Student: How does a nanobody grip a surface where greasy side chains lie among charged groups and exposed backbone? My target is part of a RecQ-family helicase, UniProt Q9FT69.

Target sequence: LSTWVAHKDCLVLAATGSGKSLCFQIPALLTGKVVVVISPLISLMHDQCLKLSRHKVSACFLGSGQLDNCIEEKAMQGMYQIIYVCPETVVRLIKPLQKLAKTHGIALFAIDEAHCVSKWGHDFRPHYRKLSVLRENFCASNLEFLEYDVPIMALTATATVNVQEDILESLHLSKET

Starting nanobody: QLQLVETGGGLVKPGGSLRLSCVVSGFTFSSYQMAWVRQAPGKELEWVSNINPSGGLIAYRDSVKGRFTISTDNAKNTLYLQMSSLKPEDTAVYYCARYSKDMFKTLIDYWGQGTQVTVSS

The predicted pose of the binder on its target:
């Protein structure tokens, strides 16, 4: 969490079930800004929203399993503090998300299951390689209202050193020590 | 007064079938998206399937796709889950759930009491 407070990108390596999701949920609660979470499966996003629902946290998911066609519009108007999206959906929503960043603020983008970006990982997903557009479209040099780049938090439970390096390179994340 | 009551659970052998029912009262059933959600002992909640108010849009969790069928009968205010080819991994309490329409509310605003499904040889 200290890396996020310093407005820097980070890679989080944590076992499944160890509270990895708290790394992106707590910033949303502390800042009041939106956190956008990219996840590879609608079922995972749906399960996370169910869990947050029990804790009275305002969250939604966007993707093929979202059967209420009004949720996307409400999410882009800032009605939800945590927005789960699949990779192809977030790429489609870049412009609305830029508007959301201006009106309500985006505390960070969390890329869950970040090993999906790597062809050397066990769960390669081609749409994950397109997520580098997040850096390109949410940096302070390209958006005048931003004081600093929106941080990108990549999270994975299992990654070899080679997969970790591929994540950092593919998503254009800084290597900080 | 608002109630979601699940029935149809039980003990079944692997490969067997069950049909769960959720009878709804206290709200306009045809106006709400509904879901089946399950929880195995010691595990987190898992979304299983959902269906929009008109019944024309349905989604399934990948692990149940092709084996489970969600449906509604608006005349009886009832949500169904037809389960076939049941596996031990499907063992859980199954909840009927209603999606919230309200802004700034949680995803699910009402839950049933649940019905136990046990798949065991």
């Amino acid at each position: 969490l200290s890396t996020w407070v310093a407005h820097k990108d980070c890679l989080v390596l944590a076992a499944t079930g160890s509270g990895k999701s708290l790394c992106f949920q707590i910033p949303a609660l502390l800042t009041g800004k939106v956190v956008v979470v990219i996840s590879p499966l609608i079922s995972l996003m749906h399960d996370q929203c169910l869990k947050l629902s029990r804790h009275k946290v305002s969250a939604c998911f966007l993707g093929s399993g979202q059967l209420d066609n009004c949720i996307e519009e409400k999410a882009m108007q800032g009605m939800y503090q945590i927005i789960y999206v699949c990779p192809e959906t977030v790429v489609r929503l870049i412009k609305p998300l830029q508007k959301l960043a201006k009106t309500h603020g985006i505390a960070l983008f969390a890329i869950d299951e970040a090993h999906c970006v790597s062809k050397w990982g066990h769960d390669f997903r081609p749409h994950y390689r397109k997520l580098s557009v997040l850096r390109e479209n949410f940096c302070a040099s390209n958006l005048e209202f931003l004081e600093y780049d929106v941080p990108i938090m990549a999270l994975t439970a299992t990654a070899t050193v080679n997969v970790q390096e591929d994540i950092l390179e593919s998503l254009h994340l800084s290597k900080e020590t | 007064q608002l109630q979601l009551v699940e029935t149809g659970g039980g003990l079944v052998k692997p490969g067997g079938s069950l049909r769960l029912s959720c009878v709804v009262s206290g709200f306009t059933f045809s106006s709400y998206q509904m879901a089946w959600v399950r929880q195995a002992p010691g595990k987190e909640l898992e979304w299983v399937s959902n269906i929009n108010p008109s019944g024309g849009l349905i989604a399934y969790r990948d692990s149940v796709k092709g084996r489970f069928t969600i449906s509604t009968d608006n005349a009886k205010n009832t949500l169904y889950l037809q389960m076939s080819s049941l596996k031990p991994e499907d063992t859980a309490v199954y909840y009927c759930a209603r999606y919230s329409k309200d802004m700034f509310k949680t995803l699910i605003d009402y839950w049933g009491q649940g019905t136990q499904v046990t798949v065991s040889s």

Tutor: It has to cover the greasy parts while giving polar groups partners for the water they lose. All structures and outcomes here come from computation, not experiment. Numbering runs sequentially along each chain, with no antibody scheme.

Student: Take asparagine in place of Gln33 in CDR1 and histidine in place of Phe104 in CDR3. The old residues touch target Leu67 and Met79, respectively. Any binding penalty?

Tutor: None; the prediction is a bonus, so this variant becomes our reference. Asn33 still touches target Leu67, while His104 has no steady partner and binder Met103 leaves target Met79. These contacts don't explain the gain, and neither edit can take sole credit.

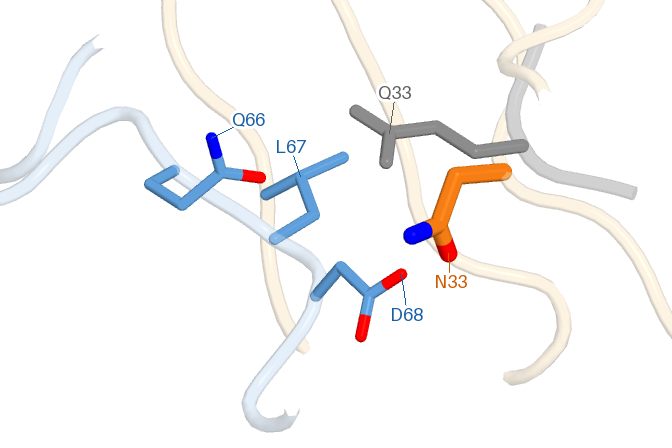
Asparagine in place of Gln33 near target Gln66, Leu67 and Asp68, with the old side chain gray, the new one orange and target residues blue. The close-ups each come from a single predicted structure, whose polar contacts are dashed; the description keeps to bonds found in a majority of the models.

Student: In CDR3, Thr106 hydrogen-bonds to target Ser53. What verdict would you give tyrosine in its place?

Tutor: Unfavourable; predicted binding goes down. Tyrosine rests against Ser53 without that bond, and binder Leu107 loses target Cys49. Threonine probably holds its hydroxyl at a more suitable distance from this helix.

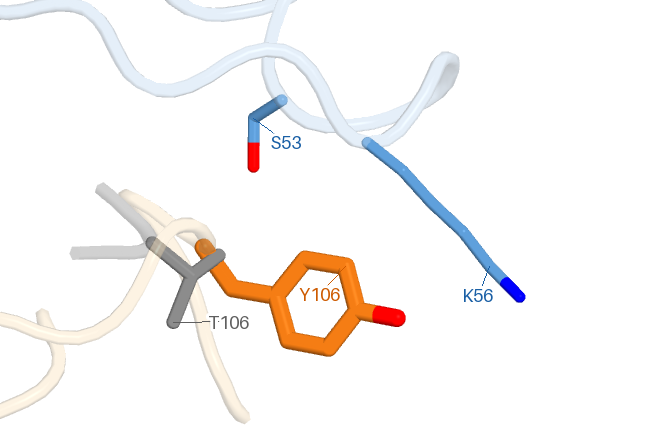
Tyrosine in place of Thr106, near target Ser53 and Lys56.

Student: Next come tryptophan in place of Tyr99 and phenylalanine in place of the unpartnered His104. Tyr99, in CDR3, touches and hydrogen-bonds to target His46. Is binding enhanced?

Tutor: No, it is predicted to be greatly diminished, with no reliable bound arrangement. Trading tyrosine's hydroxyl for a bulkier ring may spoil the pairing with His46, though the edits aren't separated.

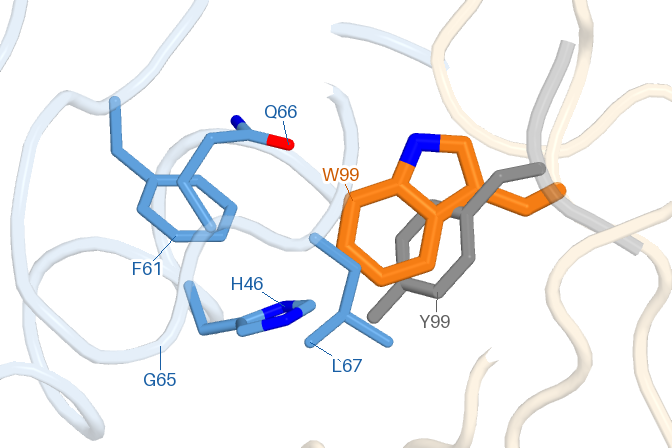
Tryptophan in place of Tyr99, near target His46, Phe61 and Leu67.

Student: In CDR2, Asn50 hydrogen-bonds to the backbone of target Gly65 and touches Leu67. Is isoleucine in its place, again with phenylalanine in place of His104, worth synthesizing for tighter binding?

Tutor: No, it is expected to bind far worse, and its placement is uncertain. Isoleucine's side chain cannot make that hydrogen bond, a plausible cause, although phenylalanine may contribute.

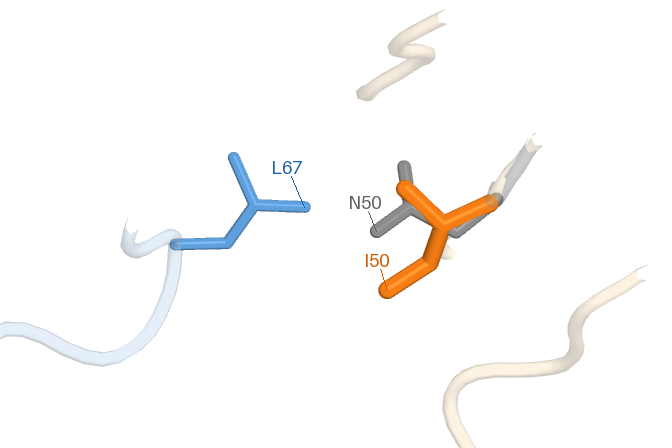
Isoleucine in place of Asn50 near target Leu67, with the old binder laid onto the new pose.

Student: Ile108 in CDR3 only grazes target Leu50 and Ser53. With tyrosine in its place, does the variant bind less well than the reference?

Tutor: No, about as well in the model, so the reference stands. Tyrosine lies against target Leu50 and hydrogen-bonds to His46, while binder Val37 loses Leu50. The new bond may only repay the cost of taking the hydroxyl out of water.

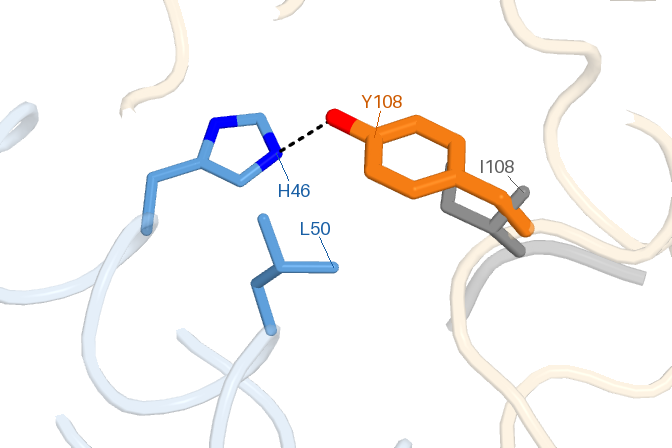
Tyrosine in place of Ile108, near target His46 and Leu50.

Student: Any penalty from glutamate in place of Asn33, which touches target Leu67, together with phenylalanine in place of His104?

Tutor: Yes, a large predicted penalty, with no convincing complex. A negative charge may sit badly near the target's greasy Leu67 and acidic Asp68. Phe104 accompanies all three steep drops so far and can't be cleared, but the starting design forms an interface with it, so I suspect the other edits.

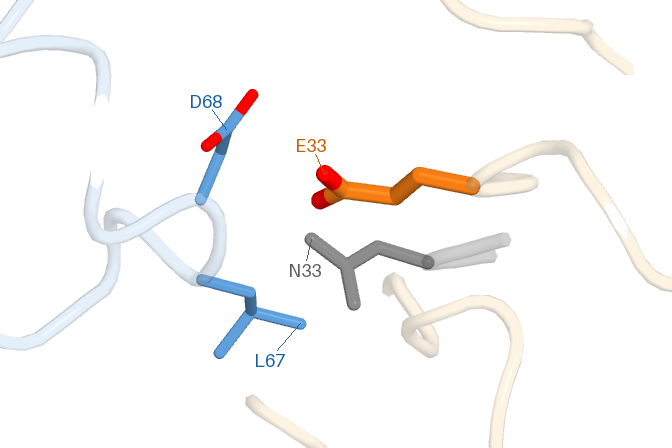
Glutamate in place of Asn33, near target Leu67 and Asp68.

Student: Back to the light contact with target Leu50 and Ser53. What is your verdict on phenylalanine in place of Ile108?

Tutor: Favourable; computed binding goes up, and Phe108 joins the reference. Its ring meets target His46 and Leu50, although binder Val37 again loses Leu50. Since tyrosine brings no gain, this spot seems to prefer a ring without a hydroxyl.

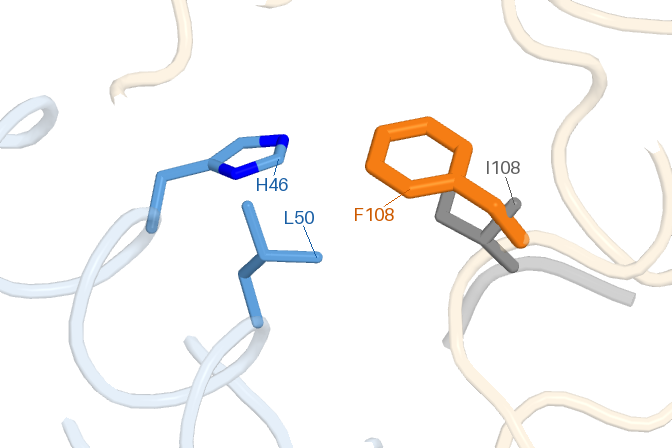
Phenylalanine in place of Ile108, near target His46 and Leu50.

Student: Binder Met103 now touches target Ile71. Binder His104 touches target Met79 and Tyr80, and its backbone hydrogen-bonds to Ser58. Is binding enhanced by histidine in place of Met103 and alanine in place of His104?

Tutor: No, it is essentially unaltered in the prediction, and neither edit is kept. His103 reaches target Ile71 and Tyr80, while Ala104 retains only Tyr80. A large side chain at 104 may be dispensable, or the edits may offset each other.

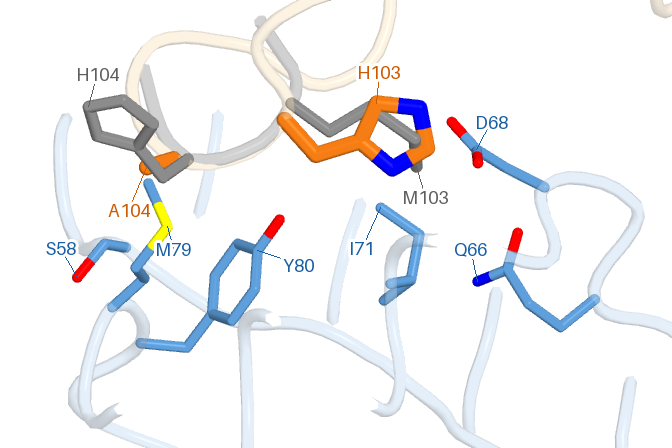
Histidine in place of Met103 and alanine in place of His104, near target Ile71, Met79 and Tyr80.

Student: Leu57 in CDR2 leans on target Leu67. Is methionine in its place worth making, along with tryptophan in place of His104 beside target Met79 and Tyr80?

Tutor: Probably not; modelled binding looks unchanged, so the reference stays. Both new side chains lean on those same partners, suggesting that extra bulk at 104 finds little more to grip.

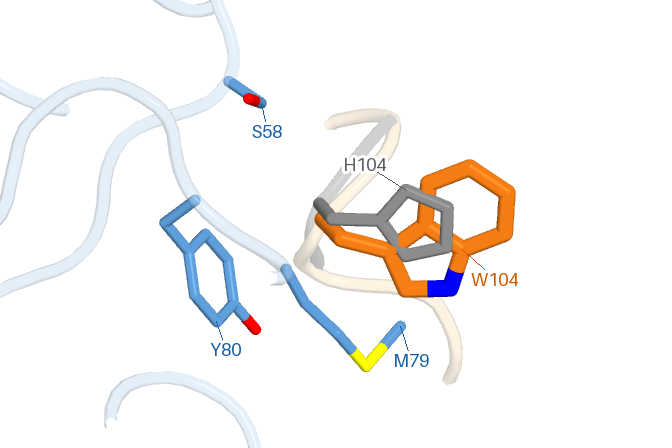
Tryptophan in place of His104, near target Ser58, Met79 and Tyr80.

Student: Consider tyrosine in place of Lys101 and threonine in place of Leu107, both in CDR3. Lys101 just brushes target Lys74; Leu107 sits against target Cys49 and Leu50, its backbone hydrogen-bonded to Ser53. Does this variant bind less well?

Tutor: Yes, far less well by prediction, with no trustworthy placement. Short, polar threonine probably covers that greasy patch poorly, though Tyr101 could share the blame.

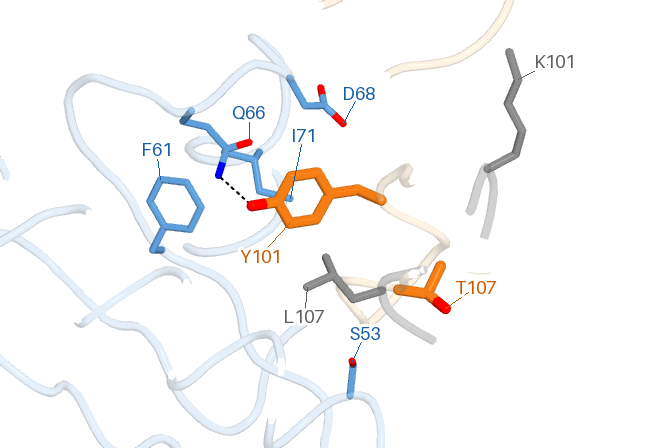
Tyrosine in place of Lys101 and threonine in place of Leu107 near target Ser53, Phe61 and Ile71, with the old binder laid onto the new pose.

Student: Now take arginine in place of Leu57, tryptophan in place of Met103 and methionine in place of Leu107. Their old target partners are Leu67, Ile71 and the Cys49, Leu50 and Ser53 patch, respectively. Any penalty?

Tutor: None; there is a computed bonus, and all three enter the reference. Arg57 keeps target Leu67 and hydrogen-bonds to Asn69 and the Gln66 backbone. Trp103 spreads over target Cys60, Phe61, Gln66, Ile71 and Tyr80. Met107 keeps leucine's contacts and adds target His46 and Phe61. Wider coverage and new polar partners likely help, but their shares are unknown.

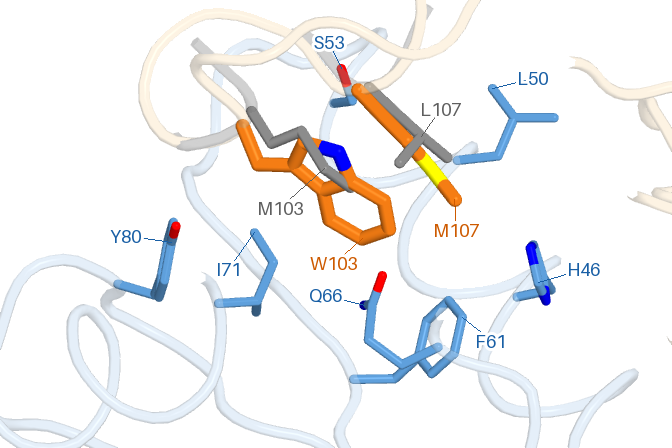
Tryptophan in place of Met103 and methionine in place of Leu107, near target His46, Leu50, Phe61, Ile71 and Tyr80.

Student: What verdict for tyrosine in place of Trp103, on that patch around target Phe61, plus leucine in place of His104, which now touches target Met79 and hydrogen-bonds to its backbone?

Tutor: Probably unfavourable; predicted binding seems to fall, so neither is kept. Tyr103 hydrogen-bonds to target Asp68 and touches Cys70, Ile71 and Lys74, but misses the strand residues Cys60 and Phe61. Leu104 touches target Met79 without the bond. Either loss could matter.

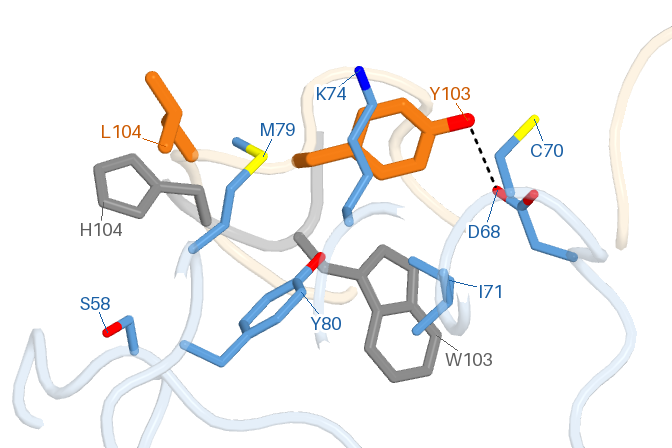
Tyrosine in place of Trp103 and leucine in place of His104, near target Asp68, Ile71 and Met79.

Student: Is binding enhanced by methionine in place of Asn50, the partner of target Gly65 and Leu67?

Tutor: No, the model has it diminished. Methionine touches both but loses the hydrogen bond to the Gly65 backbone. This single edit supports the idea, raised by isoleucine, that this target loop needs a polar partner.

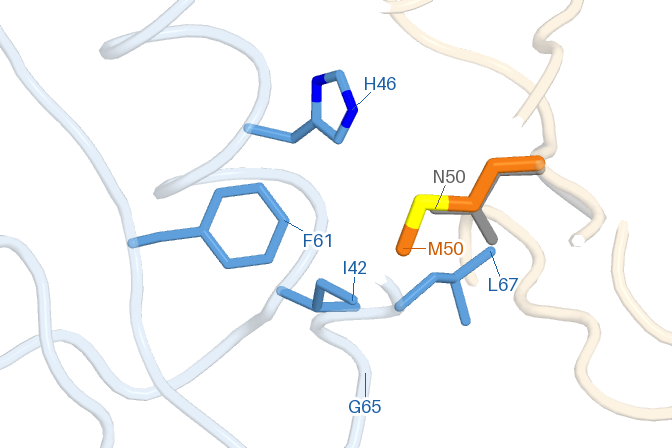
Methionine in place of Asn50, near target His46, Gly65 and Leu67.

Student: Suppose we put tyrosine in place of Ile51, glutamine in place of Arg57 and isoleucine in place of His104. Ile51, in CDR2, skims target Leu67; Arg57 bonds to target Gln66 and Asn69, and His104 to target Met79. Worth synthesizing?

Tutor: No, it is expected to bind slightly worse. Tyr51 and Gln57 hardly reach target Leu67, while Ile104 touches target Met79 and Tyr80. The lost hydrogen bonds may be partly offset by a new one from binder Asn52 to the target's Leu67 backbone.

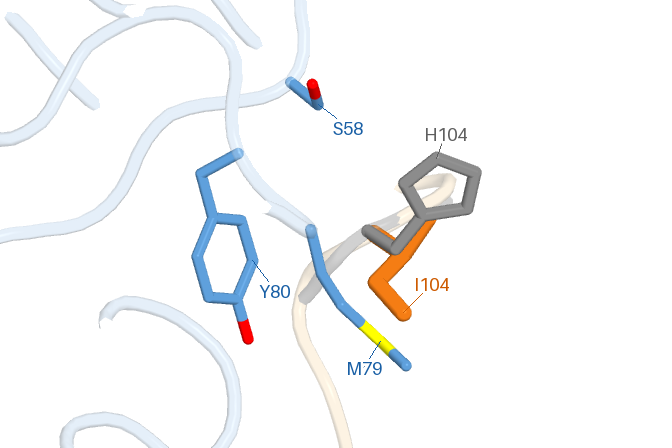
Isoleucine in place of His104, near target Ser58, Met79 and Tyr80.

Student: Which design comes out best overall?

Tutor: The one carrying Asn33, Arg57, Trp103, His104, Met107 and Phe108. It is predicted to bind far better than the start, with a confidently modelled interface.

Its sequence: QLQLVETGGGLVKPGGSLRLSCVVSGFTFSSYNMAWVRQAPGKELEWVSNINPSGGRIAYRDSVKGRFTISTDNAKNTLYLQMSSLKPEDTAVYYCARYSKDWHKTMFDYWGQGTQVTVSS

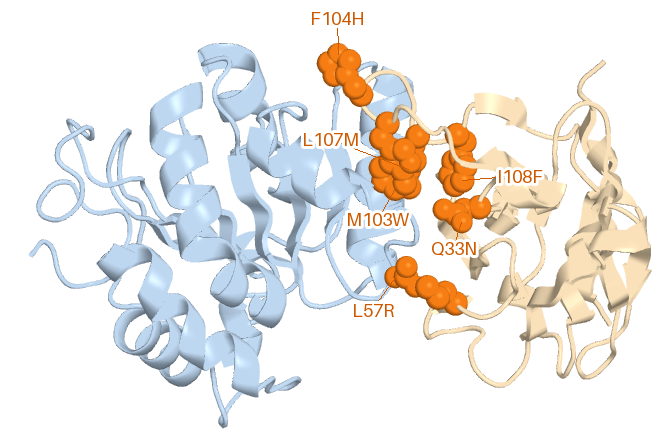
The whole final complex, with the target pale blue, the binder pale orange and side chains that differ from the start as orange spheres.

Student: So what does this target want from a binder?

Tutor: The predictions favor broad, mostly nonpolar coverage from CDR3: Trp103 over target Phe61 and Ile71, with Met107 and Phe108 around target Leu50. The framework supports this with Trp47 against target Ile42 and His46, and Arg61 in a salt bridge with target Asp47.

They also favor well-placed hydrogen bonds: Asn50 and Arg57 to the target loop around Leu67, Tyr99 to target His46, and Thr106 to target Ser53. Binder position 33 appears to suit a neutral amide, while 104 seems more tolerant. Avoid a greasy side chain at binder position 50 or a bulky ring at 106. On the weaker evidence of combined edits, also avoid negative charge at 33, tryptophan at 99 and a short polar residue at 107.